Edits to a helical minibinder against a protein arginine phosphatase

The binder covered a surface of loops and short stretches of helix, mixing hydrophobic patches with charged side chains and exposed backbone, on the low molecular weight protein arginine phosphatase of an Oscillospiraceae bacterium. Nothing was measured; all structures and outcomes were computed predictions.

Target sequence: MNIMFVCTGNTCRSPMAGGLFQSIDAEGGFEVSTAGISTHTPSPASENAVTVMAEMGVDISDHESRQITKEHIADADLILTMTSGHRNVLVDLFPQYSDKIFSLCEYAYGTDDDVSDPYGGDVDVYRHCATQLKDAVSAVYDKITSKGGTV

Starting design, 68 residues: QSKEEIKEDIKIMIRLAEAKLRFGLEHVVRLAERTGDPKKVRELYKKTIKNLKEELKEIEEKIIELIQ

This is the structural model for those sequences.
């Protein structure tokens, strides 16, 4: 199963979400990817994202940002966006794939909350964001593995 | 690539350019709120506009493909 996490720049939230999901998927049953809607490609993950992930035992230091493409959307089985705003843009761009595109909190919790954007913030802002992401991706992992996977 | 496929690609690229502007400027506003630093705000704004101009150039090239 191919899961893609999406944010704006693919340097903060989505690299952290992808790394956290991979760390939970110890058996490696999922293929995980990330992308951004508006990227300055290629770029590393932000320094604070790398630092906070390392504190949690997750290594994203090799991350390179990438611009989302039609092919990326087509190839993914599940697409999880950091915000409902990101979801709405992708559904507008690719209405034929709307059935597999959700905001992270919608998929994880059934809520319309957004993952806060840590951009421009200090390491504490990134730690808060990482805690939100860990909780949400853990809920996604449990949902997909215990209920036979819904997309 | 058929002309119909090229037209669909252009439509997607236009909508992507709109999204880049919206989300890019939202980042500029957030940076202003968090830092209060006009130098950082101007730098991010310039990067945002440069990224958009690159997308618009790609759109132009794709439009020209319709006549070839």

The first mutant combined Lys20→Ile and Phe23→Trp in the binder's first helix. Lys20 had rested against target Ser38, and Phe23 against target Thr8, Ile37, Gly85, His86 and Val89. With these edits, the complex was predicted to be far more loosely bound. The binder could not be placed reliably. Tryptophan may have overfilled the site, but neither edit could be blamed separately.

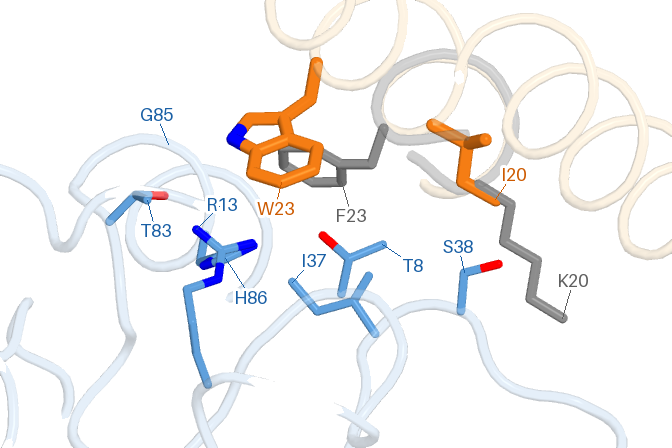
Lys20→Ile and Phe23→Trp near target Ile37, Ser38 and His86, with old side chains gray, new ones orange and target residues blue. In every panel, a dashed line is a polar contact in that particular model; the discussion ignores those that don't recur across predictions.

Lys20→Arg replaced the same lysine beside target Ser38. The prediction suggested a neutral change, and the starting design was retained. Arg20 hydrogen-bonded to target Ser38, Gln67 and the Thr39 backbone, while binder Asn51 switched its hydrogen bond from target Ser38 to His40. The added polar contacts were apparently insufficient on their own.

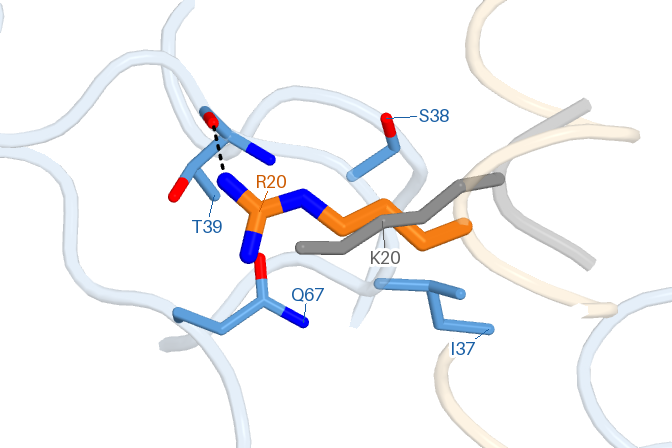
Lys20→Arg beside target Ser38, Thr39 and Gln67.

Arg15→Trp and Arg34→Lys came together. Arg15 had formed a salt bridge with target Asp92 and touched Leu93, while Arg34 had hydrogen-bonded to the target backbone at Asp117, Pro118 and Tyr119. Predicted binding regressed from the running best, and no dependable arrangement emerged. Lysine cannot reproduce arginine's spread of hydrogen bonds, although the bulky tryptophan could equally have been responsible.

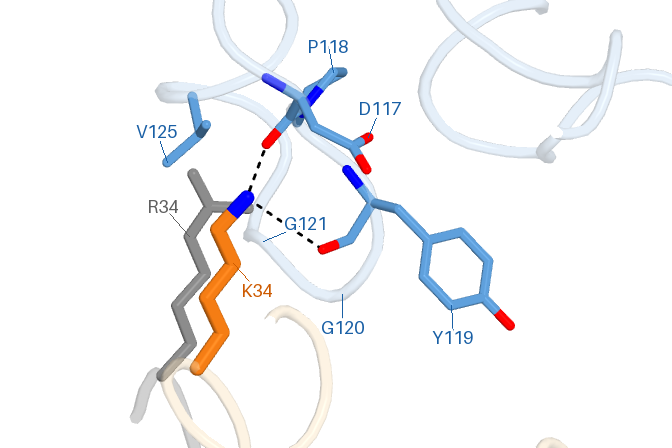
Arg34→Lys beside target Asp117, Pro118 and Tyr119.

Ile12→Leu altered a residue touching target Phe94, and the accompanying Thr48→Val altered a second-helix residue with no consistent target partner. The modelled complex seemed just as tightly bound, and neither edit was kept. Leu12 leaned on target Leu93 instead, plausibly trading one hydrophobic contact for another, and Val48 remained unengaged.

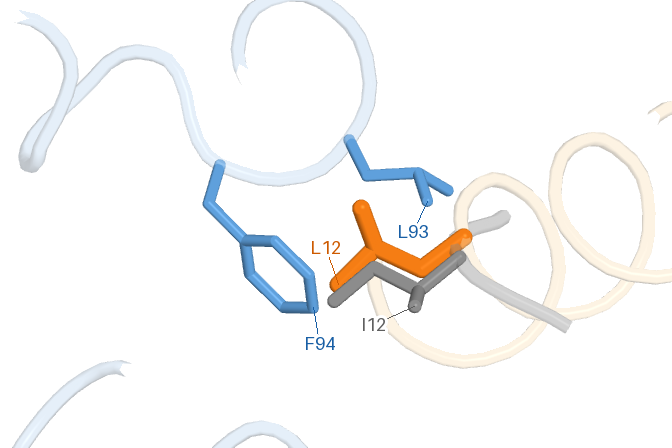
Ile12→Leu beside target Leu93 and Phe94.

Asn51→Tyr replaced a second-helix residue that hydrogen-bonded to target Ser38 and lay against His40. The computed change was probably neutral, and it was set aside. Tyr51 kept the His40 contact without the hydrogen bond, suggesting that this bond contributed little or was offset by ring packing.

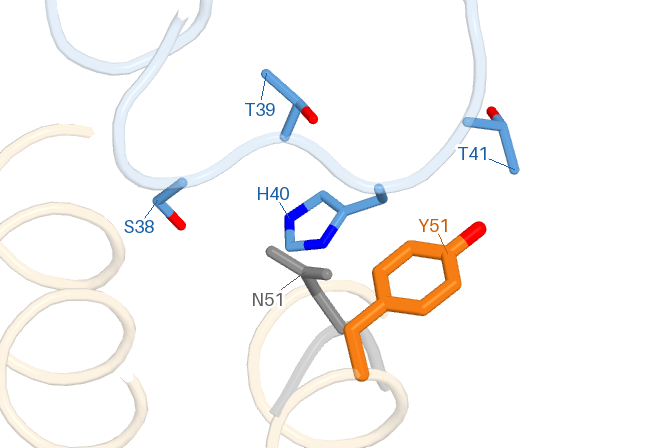
Asn51→Tyr beside target Ser38 and His40.

Arg15→Leu removed the side chain that paired with target Asp92 and touched Leu93. Predicted binding showed essentially no change from the running best, so arginine stayed. Leu15 touched only Leu93, which implied that the salt bridge was dispensable.

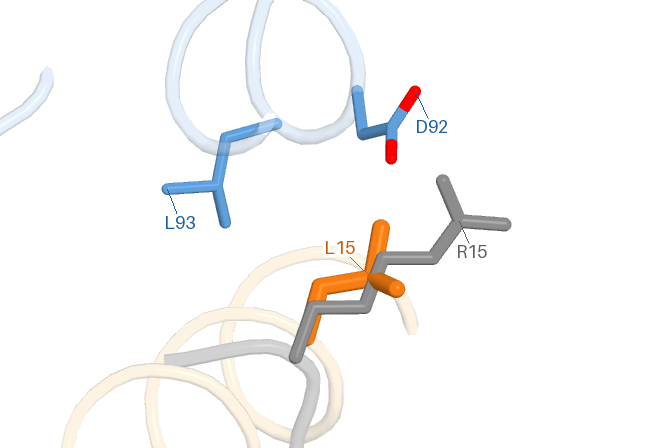
Arg15→Leu beside target Asp92 and Leu93.

Lys20→Arg was then paired with Asn51→Ser. Both original residues had contacted target Ser38, and Asn51 had also touched His40. With the pair, the complex was predicted to be more tightly bound, and it became the running best. Arg20 again engaged target Ser38, Thr39 and Gln67, and Ser51 hydrogen-bonded to target His40. Since Arg20 alone had been neutral, serine appeared to matter, perhaps by leaving arginine more room against this loop. Serine was not tested alone.

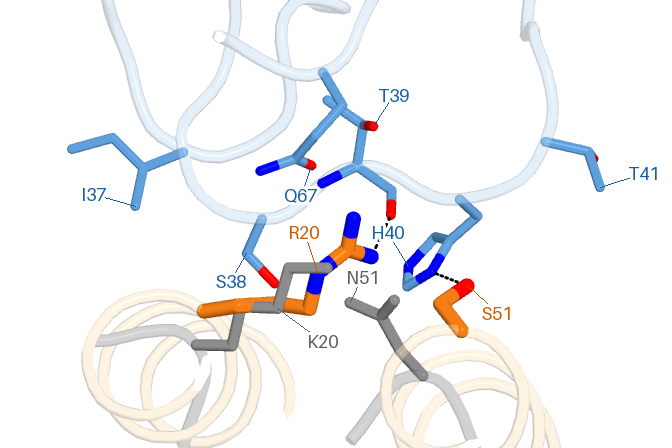
Lys20→Arg and Asn51→Ser beside target Ser38, Thr39, His40 and Gln67.

His27→Arg changed a first-helix residue that touched target Thr8 and Tyr119 and hydrogen-bonded to Asp117. It was predicted to be roughly neutral and was not kept. Arg27 retained Tyr119 and formed a salt bridge with Asp117, but lost Thr8 and approached the like charge of target Arg13. These effects may have cancelled.

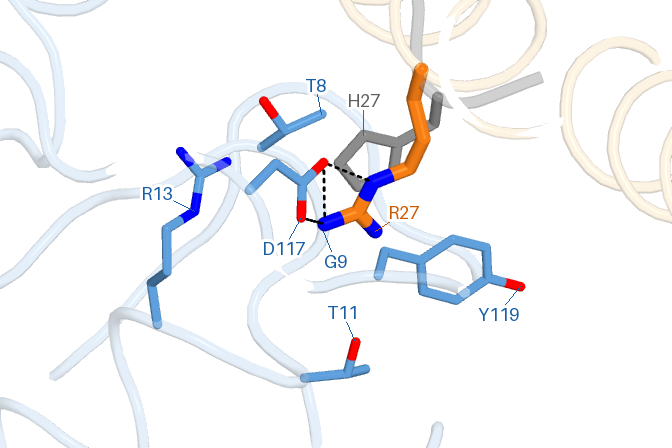
His27→Arg among target Thr8, Arg13, Asp117 and Tyr119.

Ile12→Glu put a charge where isoleucine had met target Phe94. Expected binding stayed level with the running best, which was retained. Glu12 formed a salt bridge with target Lys70, possibly compensating for the lost hydrophobic contact.

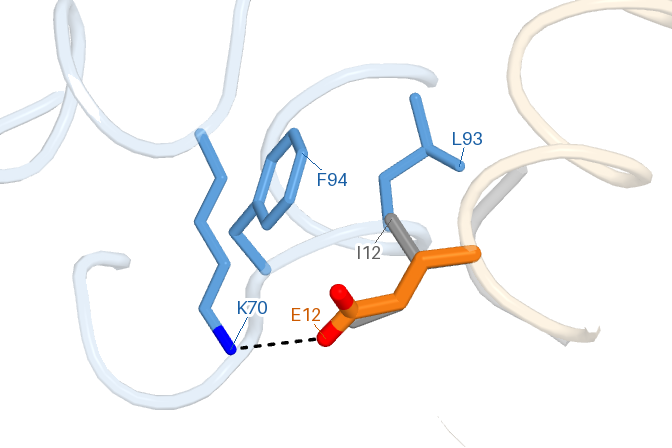
Ile12→Glu beside target Lys70 and Phe94.

Ser51→His enlarged the residue hydrogen-bonded to target His40. The modelled complex seemed more loosely bound, so serine stayed. His51 both bonded to and pressed against His40, but binder Arg20 lost its packing against target Gln67. The ring may have crowded Arg20, which had been absent when tyrosine was tolerated here.

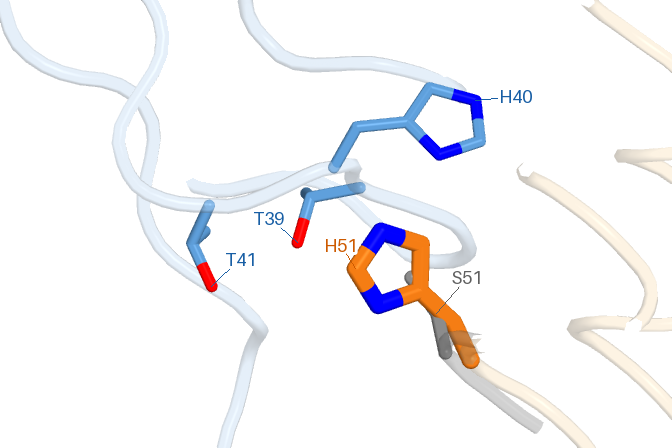
Ser51→His beside target Thr39 and His40.

Ile12→Tyr and Ala19→Asp were made together. Ile12 had touched target Phe94, whereas Ala19 had only grazed target Ile37 and Val89. By prediction this was probably a far worse binder, and its position on the target was uncertain. Burying a carboxylate beside hydrophobic residues was a plausible cause, although the edits were not separated.

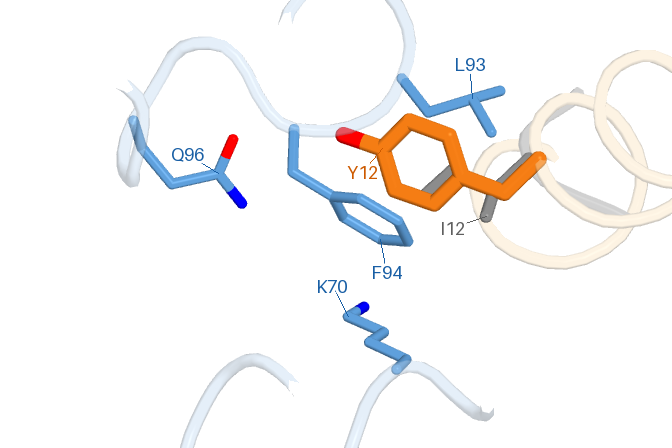
Ile12→Tyr beside target Lys70, Leu93 and Phe94.

Arg30→Leu replaced a first-helix residue that formed a salt bridge with target Asp117 and lay against Tyr119. Predicted binding improved on the running best, and the edit was carried forward. Leu30 simply rested against Asp117, so the contacts did not explain the gain. Less positive charge near target Arg13 was one possibility.

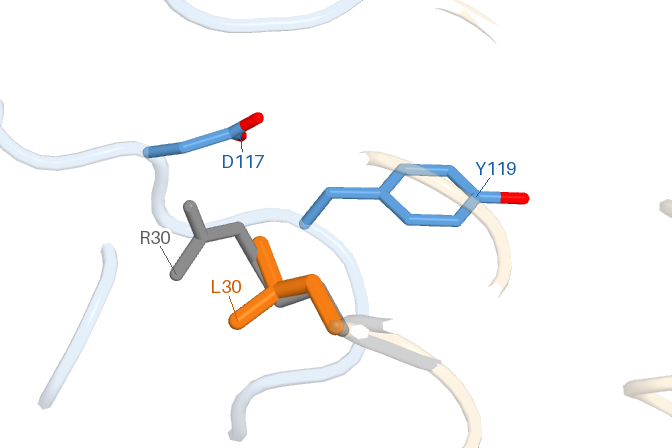
Arg30→Leu beside target Asp117 and Tyr119.

His27→Arg was tried with Leu30 in place, the histidine still contacting target Thr8, Asp117 and Tyr119. The complex was computed to be about as tightly bound, and histidine remained. Arg27 again paired with Asp117 and touched Tyr119, with any benefit perhaps offset by losing Thr8 and nearing target Arg13.

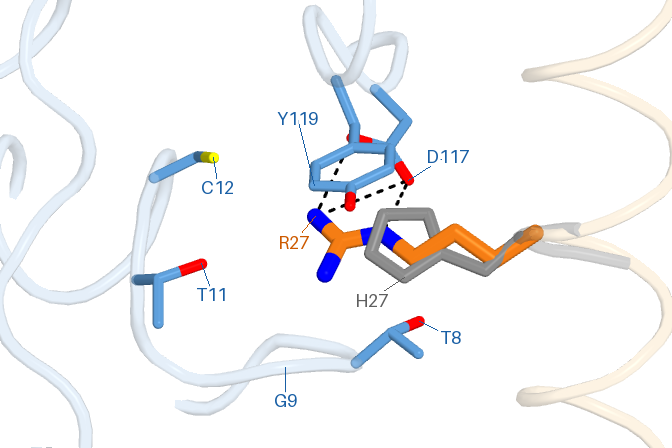
His27→Arg beside target Thr8, Asp117 and Tyr119.

Arg20→Tyr replaced the residue hydrogen-bonded to target Ser38, Thr39 and Gln67. The mutant was expected to be a far worse binder and yielded no trustworthy placement. A rigid ring probably could not follow this polar loop as the flexible lysine and arginine had.

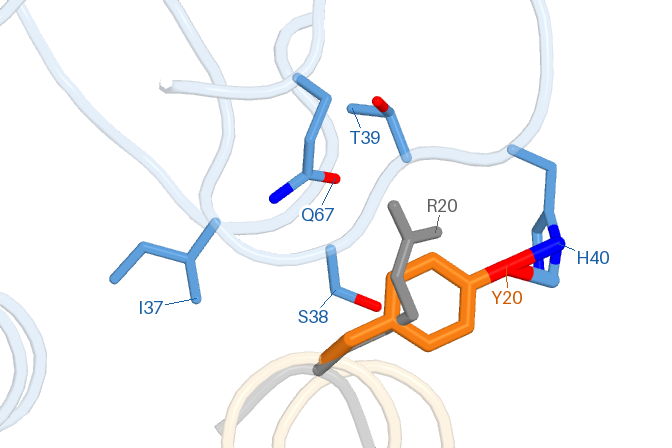
Arg20→Tyr beside target Ser38, Thr39 and Gln67.

Phe23→Tyr added a hydroxyl to the ring seated against target Ile37, Gly85, His86 and Val89. Predicted binding matched the running best, and phenylalanine stayed. Tyr23 preserved most of that packing, touched target Thr8 and hydrogen-bonded to the Gly85 and His86 backbone. Those bonds may only have repaid the cost of taking the hydroxyl out of water.

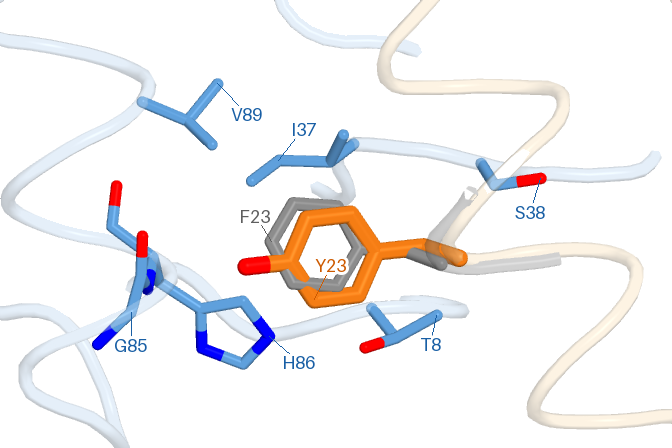
Phe23→Tyr among target Ile37, Gly85, His86 and Val89.

Ile12→Val shortened the side chain next to target Phe94. The modelled complex seemed no more or less tightly bound, and the edit was dropped. Val12 still reached Phe94, so the extra carbon apparently mattered little.

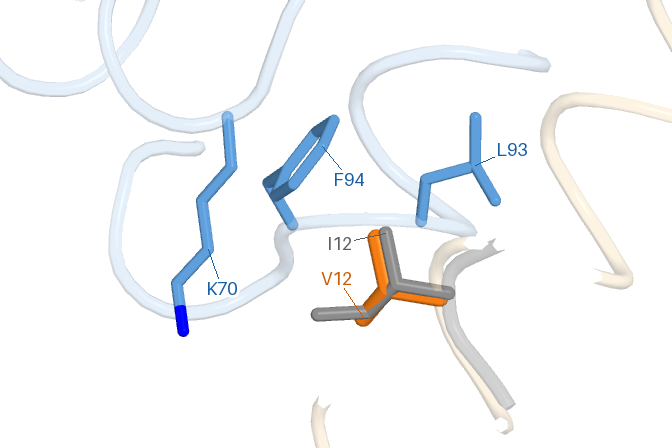
Ile12→Val beside target Leu93 and Phe94.

Leu44→Tyr changed a second-helix residue lying against target Tyr119. The prediction indicated a better binder, which became the running best. Tyr44 touched both target Tyr119 and His40, and the hydrogen bond to His40 passed from binder Ser51 to Thr48. The larger side chain probably helped by spanning two target loops.

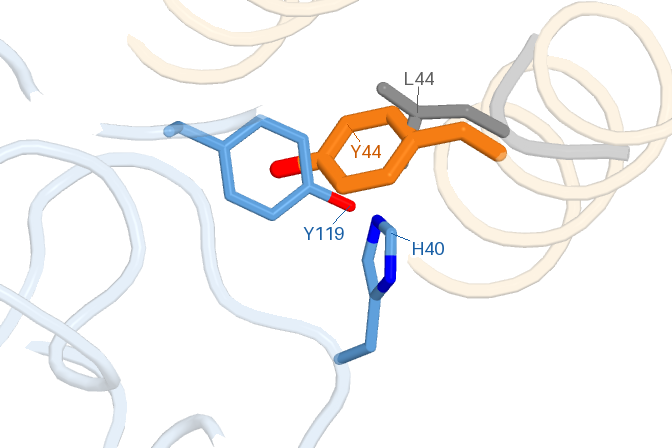
Leu44→Tyr beside target His40 and Tyr119.

His27→Arg was made in the Tyr44 design, where histidine again met target Thr8, Asp117 and Tyr119. Computed binding was an improvement on the running best, and the edit was kept. Arg27 formed the Asp117 salt bridge and this time held both Thr8 and Tyr119, although target Arg13 remained close. Tyr44 may have settled the interface so that arginine could pair its charge without sacrificing packing.

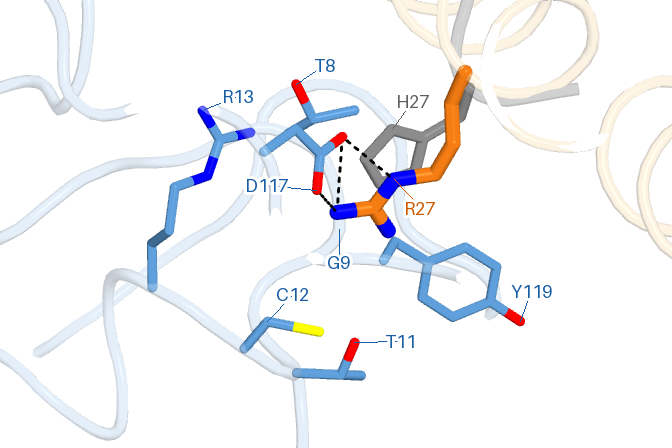
His27→Arg among target Thr8, Arg13, Asp117 and Tyr119.

That mutant was the best overall, with a confidently modelled interface and far better predicted binding than the start. It carried Lys20→Arg, His27→Arg, Arg30→Leu, Leu44→Tyr and Asn51→Ser.

Final design: QSKEEIKEDIKIMIRLAEARLRFGLERVVLLAERTGDPKKVREYYKKTIKSLKEELKEIEEKIIELIQ

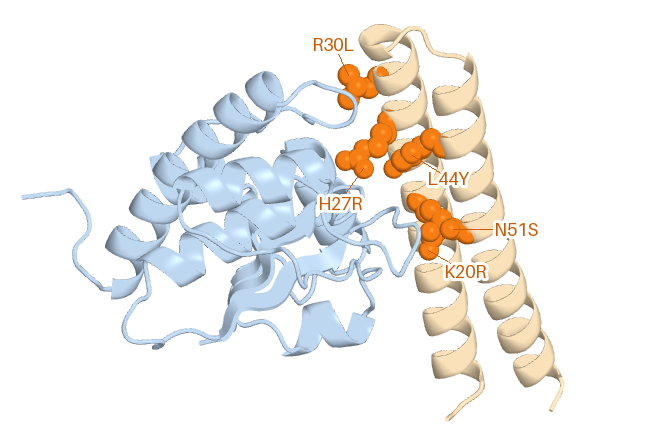
The final complex, with the target pale blue, the binder pale orange and side chains that differ from the start as orange spheres.

Against this target, the predictions favored a first helix with phenylalanine or tyrosine at position 23, seated on target Ile37, His86 and Val89. They favored arginine at 20 for target Ser38, Thr39 and Gln67, accompanied by a small serine at 51. Around target Asp117 and Tyr119, the preferred set was leucine at 30, tyrosine at 44 reaching across to target His40, and arginine at 27 once that tyrosine was present. Binder Arg34 bonded to the backbone of the same loop, although its importance was never isolated. Positions 12 and 15 tolerated changes of charge. The predictions argued against tyrosine at 20 and histidine at 51 alongside Arg20. They also disfavored three pairs whose members could not be judged separately: Ile20 with Trp23, Trp15 with Lys34, and Tyr12 with Asp19.